# Side-chain substitutions in a minibinder against a Bacteroidota sensory transduction regulator

The target is a sensory transduction regulator from Bacteroidota, possibly a single domain of it.

Target sequence: MEITERIKTISGLQEFLFWVASVNKNKICELTRVAGYTIEVDNEHIIIFLPKQLFEIIEPTLEADSKISFLMASILNFESYQIKGKYVSHQMCTEENVNLYQPKVLKIIEILSGMGLDGDGIFGYLLDQPSIAVRMRFTEVYEQTPKPGTGGKLTD

Starting minibinder: MKVEIMAALIAAALRAMNVDGPKEVRKKDRSKARKKLLEDVPEEDREEVSELVYEILEEYYGIPYEFED

Predicted structure:
């Protein structure tokens, strides 16, 4: 199975957490949480979704063609991937965008609470509105699962 | 178990900062991110989680545990 197909499958799962980091020309790097994502039908672009206040953390580093890293990790078995690419654009989330990711955020909060963690305190703000859809073009995917030999490039 | 989960997730988040290679990230940006991520950990568990994050980063990702607080 191509790694792109696995990443598409993961977008429908409810046990993954997400982060985004960006680096500007001056090597300033910012990291924040992401609420969800979807892959565009062209298999070359990803749209990530996050509350506006979290977007504001990375916004100062987002310039034309800024490098972006999008990381996903399973809370169940720590299956992890890093998607590297470049910033394209952003816009306010549509209602359809919000409906794609918020039910999954609610589910991950439930799973964390079942594990004895304060899921609402840790992730409740991921439900906040307004939210931003950030479009990136991705070029490389790396395995990041914490295991011996990790870090390999999964794309040609 | 809960401590290991939090540590693994924080270590993963810090791996997101490896945007353009392991040496491209300023130490102060990593340190700031690590401190922010640890704020989500209950106070009584933070030291243990922090130590596990360093162990995971070093053992599986080859990143020395000399991150600054």
């Amino acid at each position: 199975m191509e790694i792109t197909e696995r990443i598409k499958t993961i977008s429908g799962l409810q046990e993954f957490l997400f982060w985004v980091a960006s680096v500007n020309k001056n090597k300033i790097c910012e990291l924040t949480r992401v609420a969800g994502y979807t892959i565009e039908v062209d298999n070359e672009h990803i749209i990530i979704f996050l509350p506006k206040q979290l977007f504001e953390i990375i916004e100062p580093t987002l310039e034309a063609d800024s490098k972006i890293s999008f990381l996903m990790a399973s809370i169940l078995n720590f299956e992890s991937y890093q998607i590297k690419g470049k910033y394209v654009s952003h816009q306010m989330c549509t209602e359809e965008n919000v409906n794609l990711y918020q039910p999954k955020v609610l589910k991950i909060i439930e799973i964390l609470s079942g594990m004895g963690l304060d899921g609402d305190g840790i992730f409740g703000y991921l439900l906040d509105q307004p939210s931003i859809a950030v479009r990136m073009r991705f070029t490389e995917v790396y395995e990041q699962t914490p295991k011996p030999g990790t870090g390999g490039k999964l794309t040609d | 178990m809960k401590v290991e989960i939090m540590a693994a997730l924080i270590a993963a988040a810090l791996r997101a900062m490896n945007v353009d290679g392991p040496k491209e990230v300023r130490k102060k940006d990593r340190s700031k991110a690590r401190k922010k991520l640890l704020e989500d950990v209950p106070e009584e568990d933070r030291e243990e989680v922090s130590e596990l994050v360093y162990e995971i980063l070093e053992e599986y990702y080859g990143i020395p545990y000399e991150f600054e607080d």

All structures and binding effects described here are computed, and none has been measured.

## Candidate 1: K32R and Y60V

Together, K32R and Y60V are predicted to destabilize the complex severely. In the starting design, binder K32 forms a salt bridge with target E30, and the Y60 ring lies against target P146, K147 and P148. Arginine keeps the charge, while valine gives up the ring. The candidate has no reliable bound pose, so neither change can be singled out, and the starting design remains the running best.

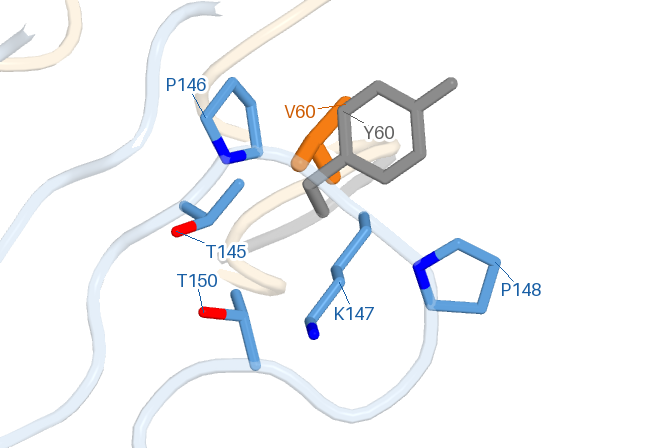
Y60V is laid onto the earlier design's pose near target P146, K147 and P148, with the old side chain gray, the new one orange and target residues blue. Each close-up shows one of several predicted models, with close polar atoms joined by dashes; the text follows the consensus of the predictions, so the two can differ.

## Candidate 2: A13P, D20K and Y61D

With A13P, D20K and Y61D, the design ranks far lower and is set aside. Binder P13 touches target L31 and L71 as well as W19, but proline tends to disrupt a helix. D20K replaces a salt bridge to target K67 with a pairing of like charges. Y61D loses both a hydrogen bond to the target's Q144 backbone and packing against Q144, P146 and T150. Any of these could contribute.

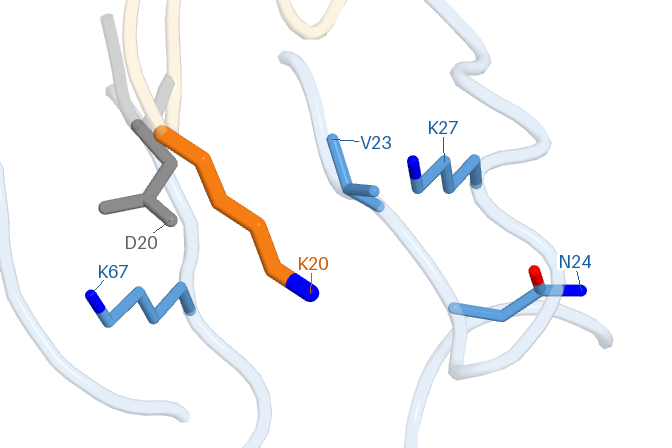
D20K is shown with target V23, N24, K27 and K67.

## Candidate 3: M17E and G21R

The pair M17E and G21R underperforms badly in silico and is dropped. Binder M17, in helix 1, rests on target C29 and L31, a nonpolar patch that probably suits a carboxylate poorly. Loop residue G21 has no lasting target contact, though replacing glycine may restrict the backbone. Without a credible pose, both explanations remain guesses.

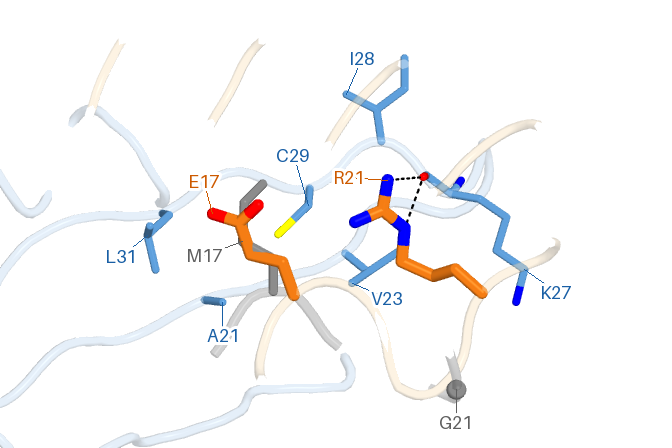
M17E and G21R are shown with target V23, K27, C29 and L31.

## Candidate 4: R15I and R26Y

Substituting R15I and R26Y is predicted to stabilize the complex. In binder helix 1, I15 gives up arginine's hydrogen bond to target Q144, packs against L71 and Q144, and keeps the backbone hydrogen bond to Q82. In helix 2, R26 lay against target K27 and I28, whereas Y26 covers V23, K27 and C29.

Added nonpolar packing, and perhaps the removal of a positive charge beside K27, may outweigh the loss of the binder's K32 salt bridge and A33 contact. Both substitutions enter the running best.

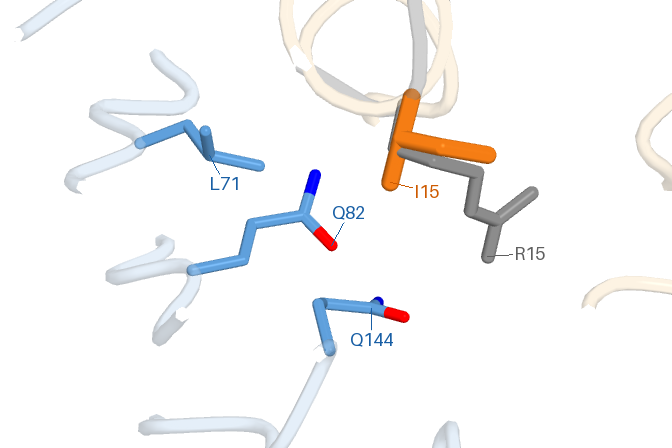
R15I is shown with target L71, Q82 and Q144.

## Candidate 5: K2A and V19I

K2A with V19I ranks about level with the running best, which is retained. Near the binder's N terminus, alanine only grazes target L117, which lysine packed against. In the loop after helix 1, I19 keeps valine's contacts with target A21, V23, K67, S69 and K84 and adds S22. Either both changes matter little or they offset each other.

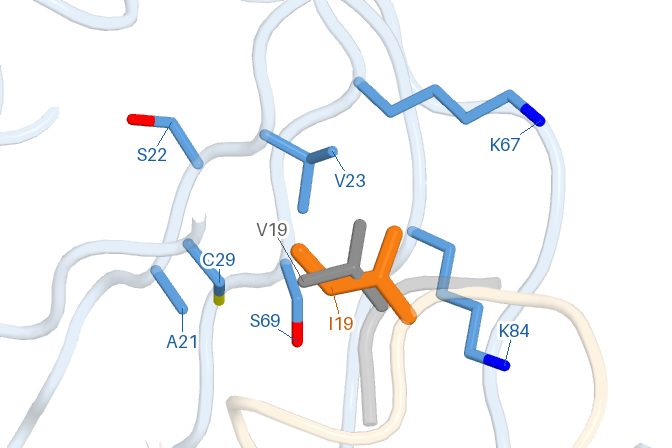
V19I is shown with target A21, S22, V23, K67 and S69.

## Candidate 6: Y60W and Y61S

Combining Y60W and Y61S in helix 3 gives a design that ranks far lower and is discarded. Binder W60 forms hydrogen bonds to target Q144 and still touches P146, but leaves K147 and P148. S61 makes no steady contact with the target loop that tyrosine both packed against and bonded to. As in candidate 2, losing Y61 is a plausible cost, though it is not isolated.

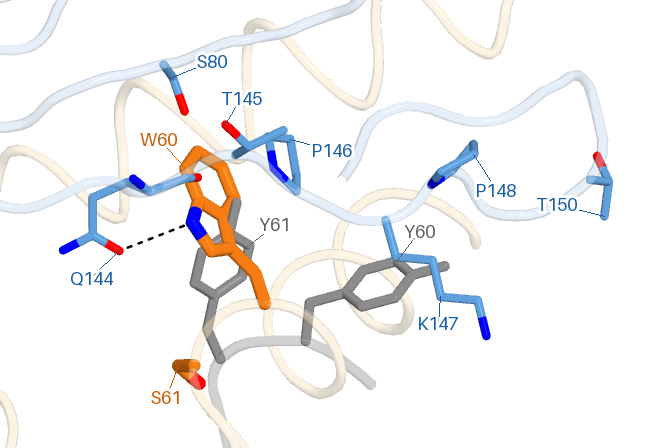
Y60W and Y61S are shown with target Q144 through P148 and T150.

## Candidate 7: L9G, A13Q and Y26M

L9G, A13Q and Y26M are predicted to destabilize the complex greatly, and none is kept. No dependable pose emerges, leaving only the old contacts as a guide. Glycine removes the binder side chain that meets target L17 and may loosen helix 1. Glutamine brings a longer, polar group to where alanine meets target W19, and methionine replaces the ring over target V23, K27 and C29.

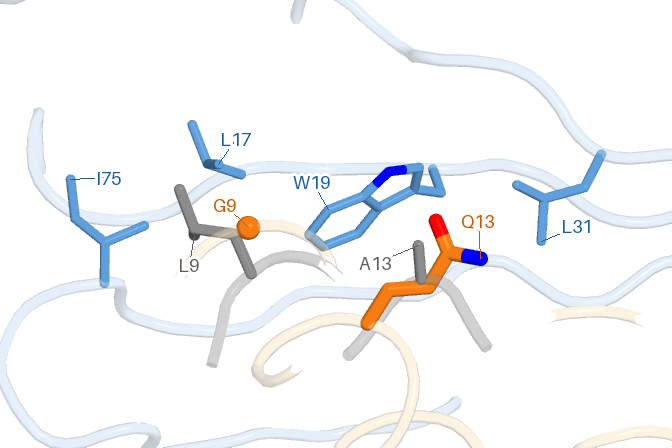
A13Q and L9G are shown with target L17, W19, L31 and I75.

## Candidate 8: L9I and Y26E

The candidate carrying L9I and Y26E underperforms by a wide margin in silico and goes no further. Binder I9 still meets target L17 and also reaches W19. E26, however, only brushes target K27 despite their opposite charges, and binder D29 no longer packs against target C29. The contacts point toward the lost ring, although β-branched isoleucine may also suit the helix less well than leucine.

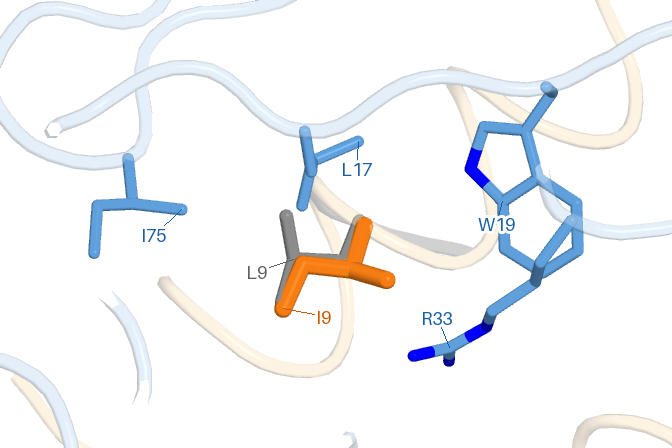
L9I is shown with target L17, W19, R33 and I75.

## Candidate 9: I5Y, A8M and A12I

With I5Y, A8M and A12I, the design outperforms the running best in silico. All three lie along one face of binder helix 1. Where I5 only skimmed the surface, Y5 packs against target I75, F78, L112, M115 and L117 and forms a hydrogen bond to the I75 backbone. M8 extends alanine's contact with target F78 to P146. I12 settles against target L71, A73, F78 and P146, where alanine had only faint contact with the first two.

Larger side chains appear to fill a hydrophobic surface that was underused, though their separate shares are unknown. All three are carried forward in the new running best.

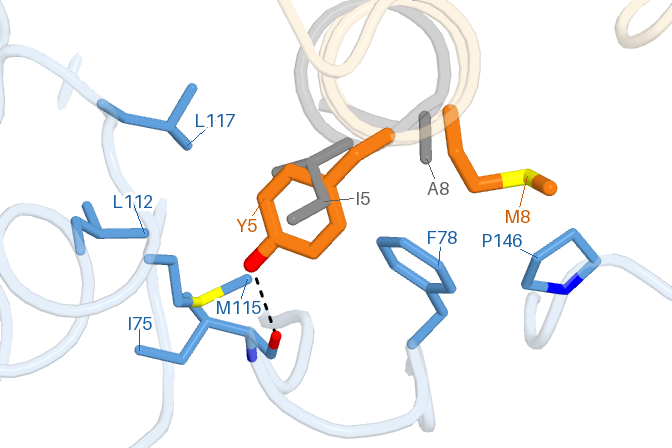
I5Y and A8M are shown with target I75, F78, L112, M115, L117 and P146.

## Candidate 10: D20E, A33N and L37K

Introducing D20E, A33N and L37K sends the design far lower in rank, and it is not adopted. Binder D20 forms salt bridges with target K27 and K67, and glutamate keeps the charge but alters its reach. In helix 2, A33 touches target L31, while L37 lies loosely beside L31 and R33. Polar replacements may fit poorly there, but the pose is too uncertain to tell.

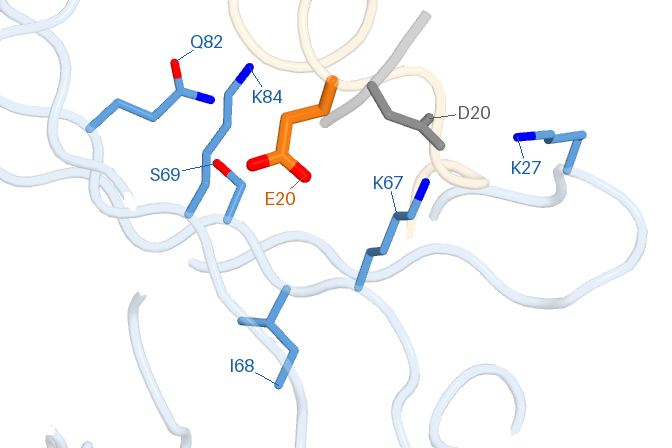
D20E is laid onto the earlier design's pose near target K27 and K67.

## Candidate 11: A13D, Y26L and Y61L

A13D, Y26L and Y61L are predicted to destabilize the complex sharply, so the running best stands. Aspartate puts a charge where the binder meets target W19. The leucines remain hydrophobic but lack tyrosine's flat face, and L61 has no hydroxyl to offer the target's Q144 backbone. With no trustworthy pose, the cause is unresolved.

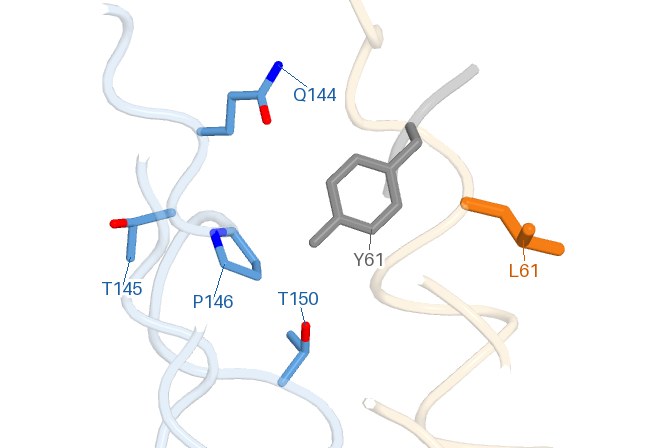
Y61L is shown with target Q144, T145, P146 and T150.

## Candidate 12: V19I and K36R

V19I paired with K36R performs about the same in silico, and neither is kept. Binder I19 again adds target S22 to valine's contacts. In helix 2, K36 has no steady partner, whereas R36 forms a hydrogen bond to the target's L31 backbone. Extra contacts evidently need not raise the rank.

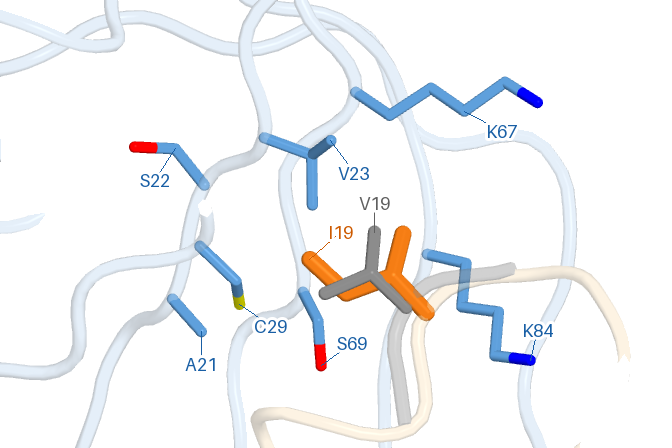
V19I is shown with target A21, S22, V23, K67, S69 and K84.

## Candidate 13: Y5F and K36R

Y5F and K36R leave predicted stability essentially unchanged, and the running best is retained. Binder F5 loses the hydrogen bond to target I75 but keeps all of tyrosine's packing partners, suggesting that the ring matters more than the hydroxyl. Binder R36 now merely grazes target I57, so its earlier hydrogen bond seems unreliable.

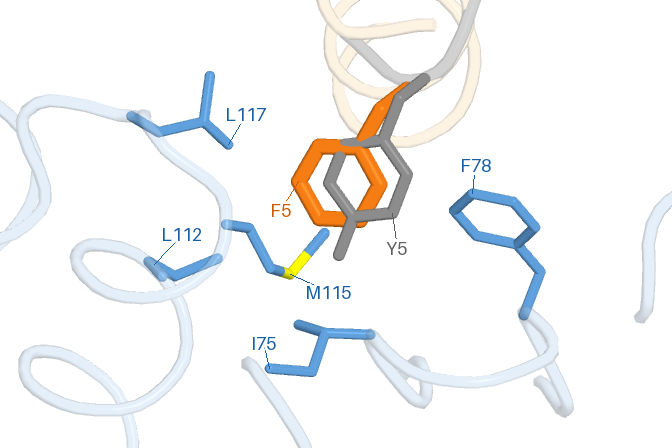
Y5F is shown with target I75, F78, L112, M115 and L117.

## Candidate 14: K32R, K36R and Y60S

The set K32R, K36R and Y60S ranks alongside the running best without replacing it. Binder R32 gains a salt bridge to target E30 and a hydrogen bond to the C29 backbone, and R36 bonds to the L31 backbone. S60 keeps target P146 and K147 but loses P148.

Candidate 1 also carried K32R and removed Y60, so neither change is always harmful. Its poor showing may reflect valine itself or the less developed interface of the starting design.

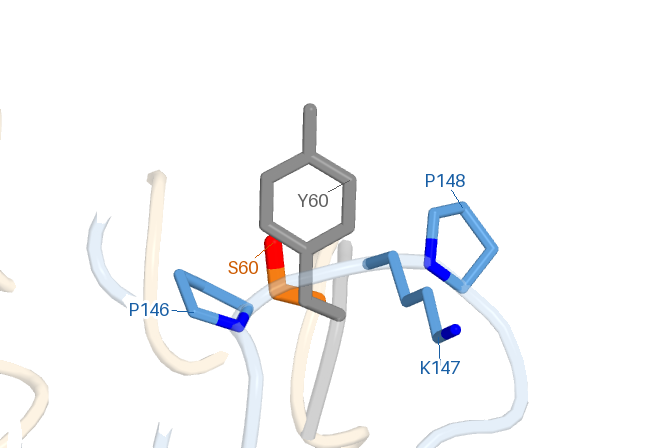
Y60S is shown with target P146, K147 and P148.

## Candidate 15: Y5W, A13F and Y26H

With Y5W, A13F and Y26H, the design ranks much lower and is set aside. Binder W5 preserves tyrosine's contacts. F13 reaches target L17 as well as W19, while binder L9 loses L17, which may indicate crowding. H26 has no persistent target contact. New contacts elsewhere, including binder L37 against target W19, apparently do not compensate.

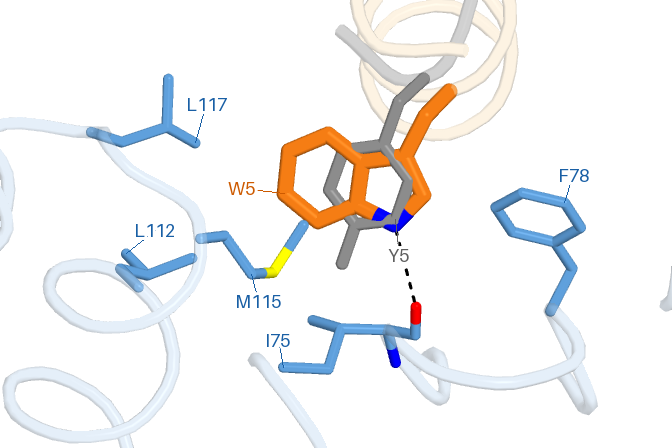
Y5W is shown with target I75, F78, L112, M115 and L117.

## Candidate 16: N18F, Y26F and D29N

N18F, Y26F and D29N together underperform heavily in silico and are not kept. Binder F18 retains the backbone hydrogen bonds to target Q82 and K84 and adds contact with L154. N29 keeps target C29 and gains K27 and I28, but gives up a negative charge near K27. F26 loses steady contact altogether. The tyrosine hydroxyl may matter, yet it has no identified bonding partner, so the contacts do not fully explain the result.

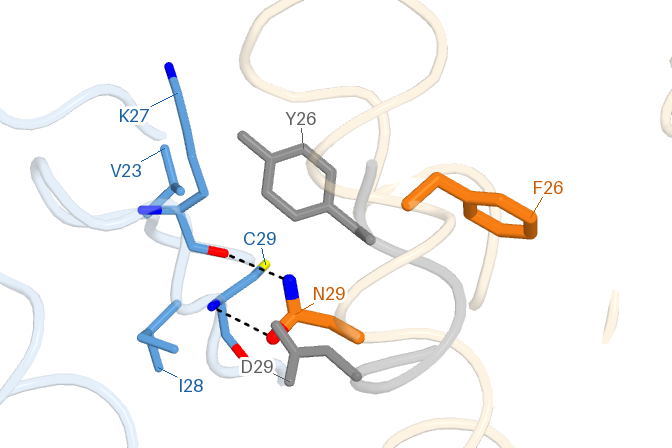
D29N and Y26F are shown with target V23, K27, I28 and C29.

## What the target wants from a binder

The overall best is candidate 9, which carries I5Y, A8M, A12I, R15I and R26Y. It ranks far higher than the starting design, and its interface is predicted with confidence.

Final sequence: MKVEYMAMLIAIALIAMNVDGPKEVYKKDRSKARKKLLEDVPEEDREEVSELVYEILEEYYGIPYEFED

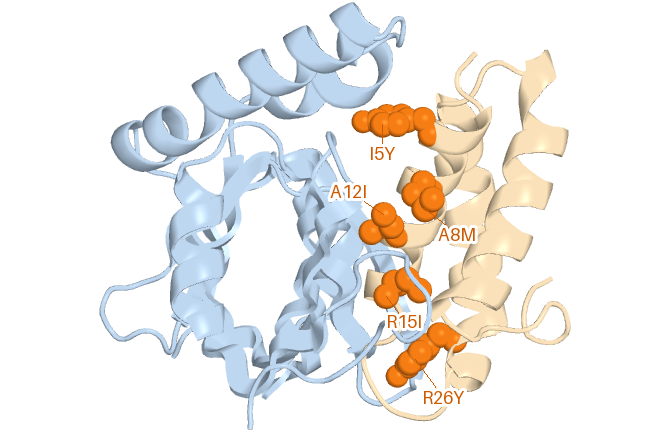
The whole final complex is shown with the target pale blue, the binder pale orange and the side chains that differ from the start as orange spheres.

The predictions favor a well-filled hydrophobic face on binder helix 1: tyrosine or phenylalanine at position 5, with M8, L9, I12 and I15 covering the target surface around L17, L71, F78 and P146. They favor keeping A13 small against target W19 and M17 nonpolar against C29 and L31.

In the following binder loop, residues 18 and 19 bond to the target through their backbone, position 19 accepts valine or isoleucine, and D20 complements target K27 and K67. The predictions also favor binder Y26 over target V23, K27 and C29, and binder Y61 against the target's Q144–T150 loop. Binder positions 2, 32, 36 and 60 appear more tolerant.

The predictions argue against proline or glycine in the contact face of helix 1, charges on nonpolar patches, and a positive residue at position 20. Every candidate that replaces A13, Y26 or Y61 ranks far lower, although each carries other substitutions too, so none of these residues is shown to be essential on its own.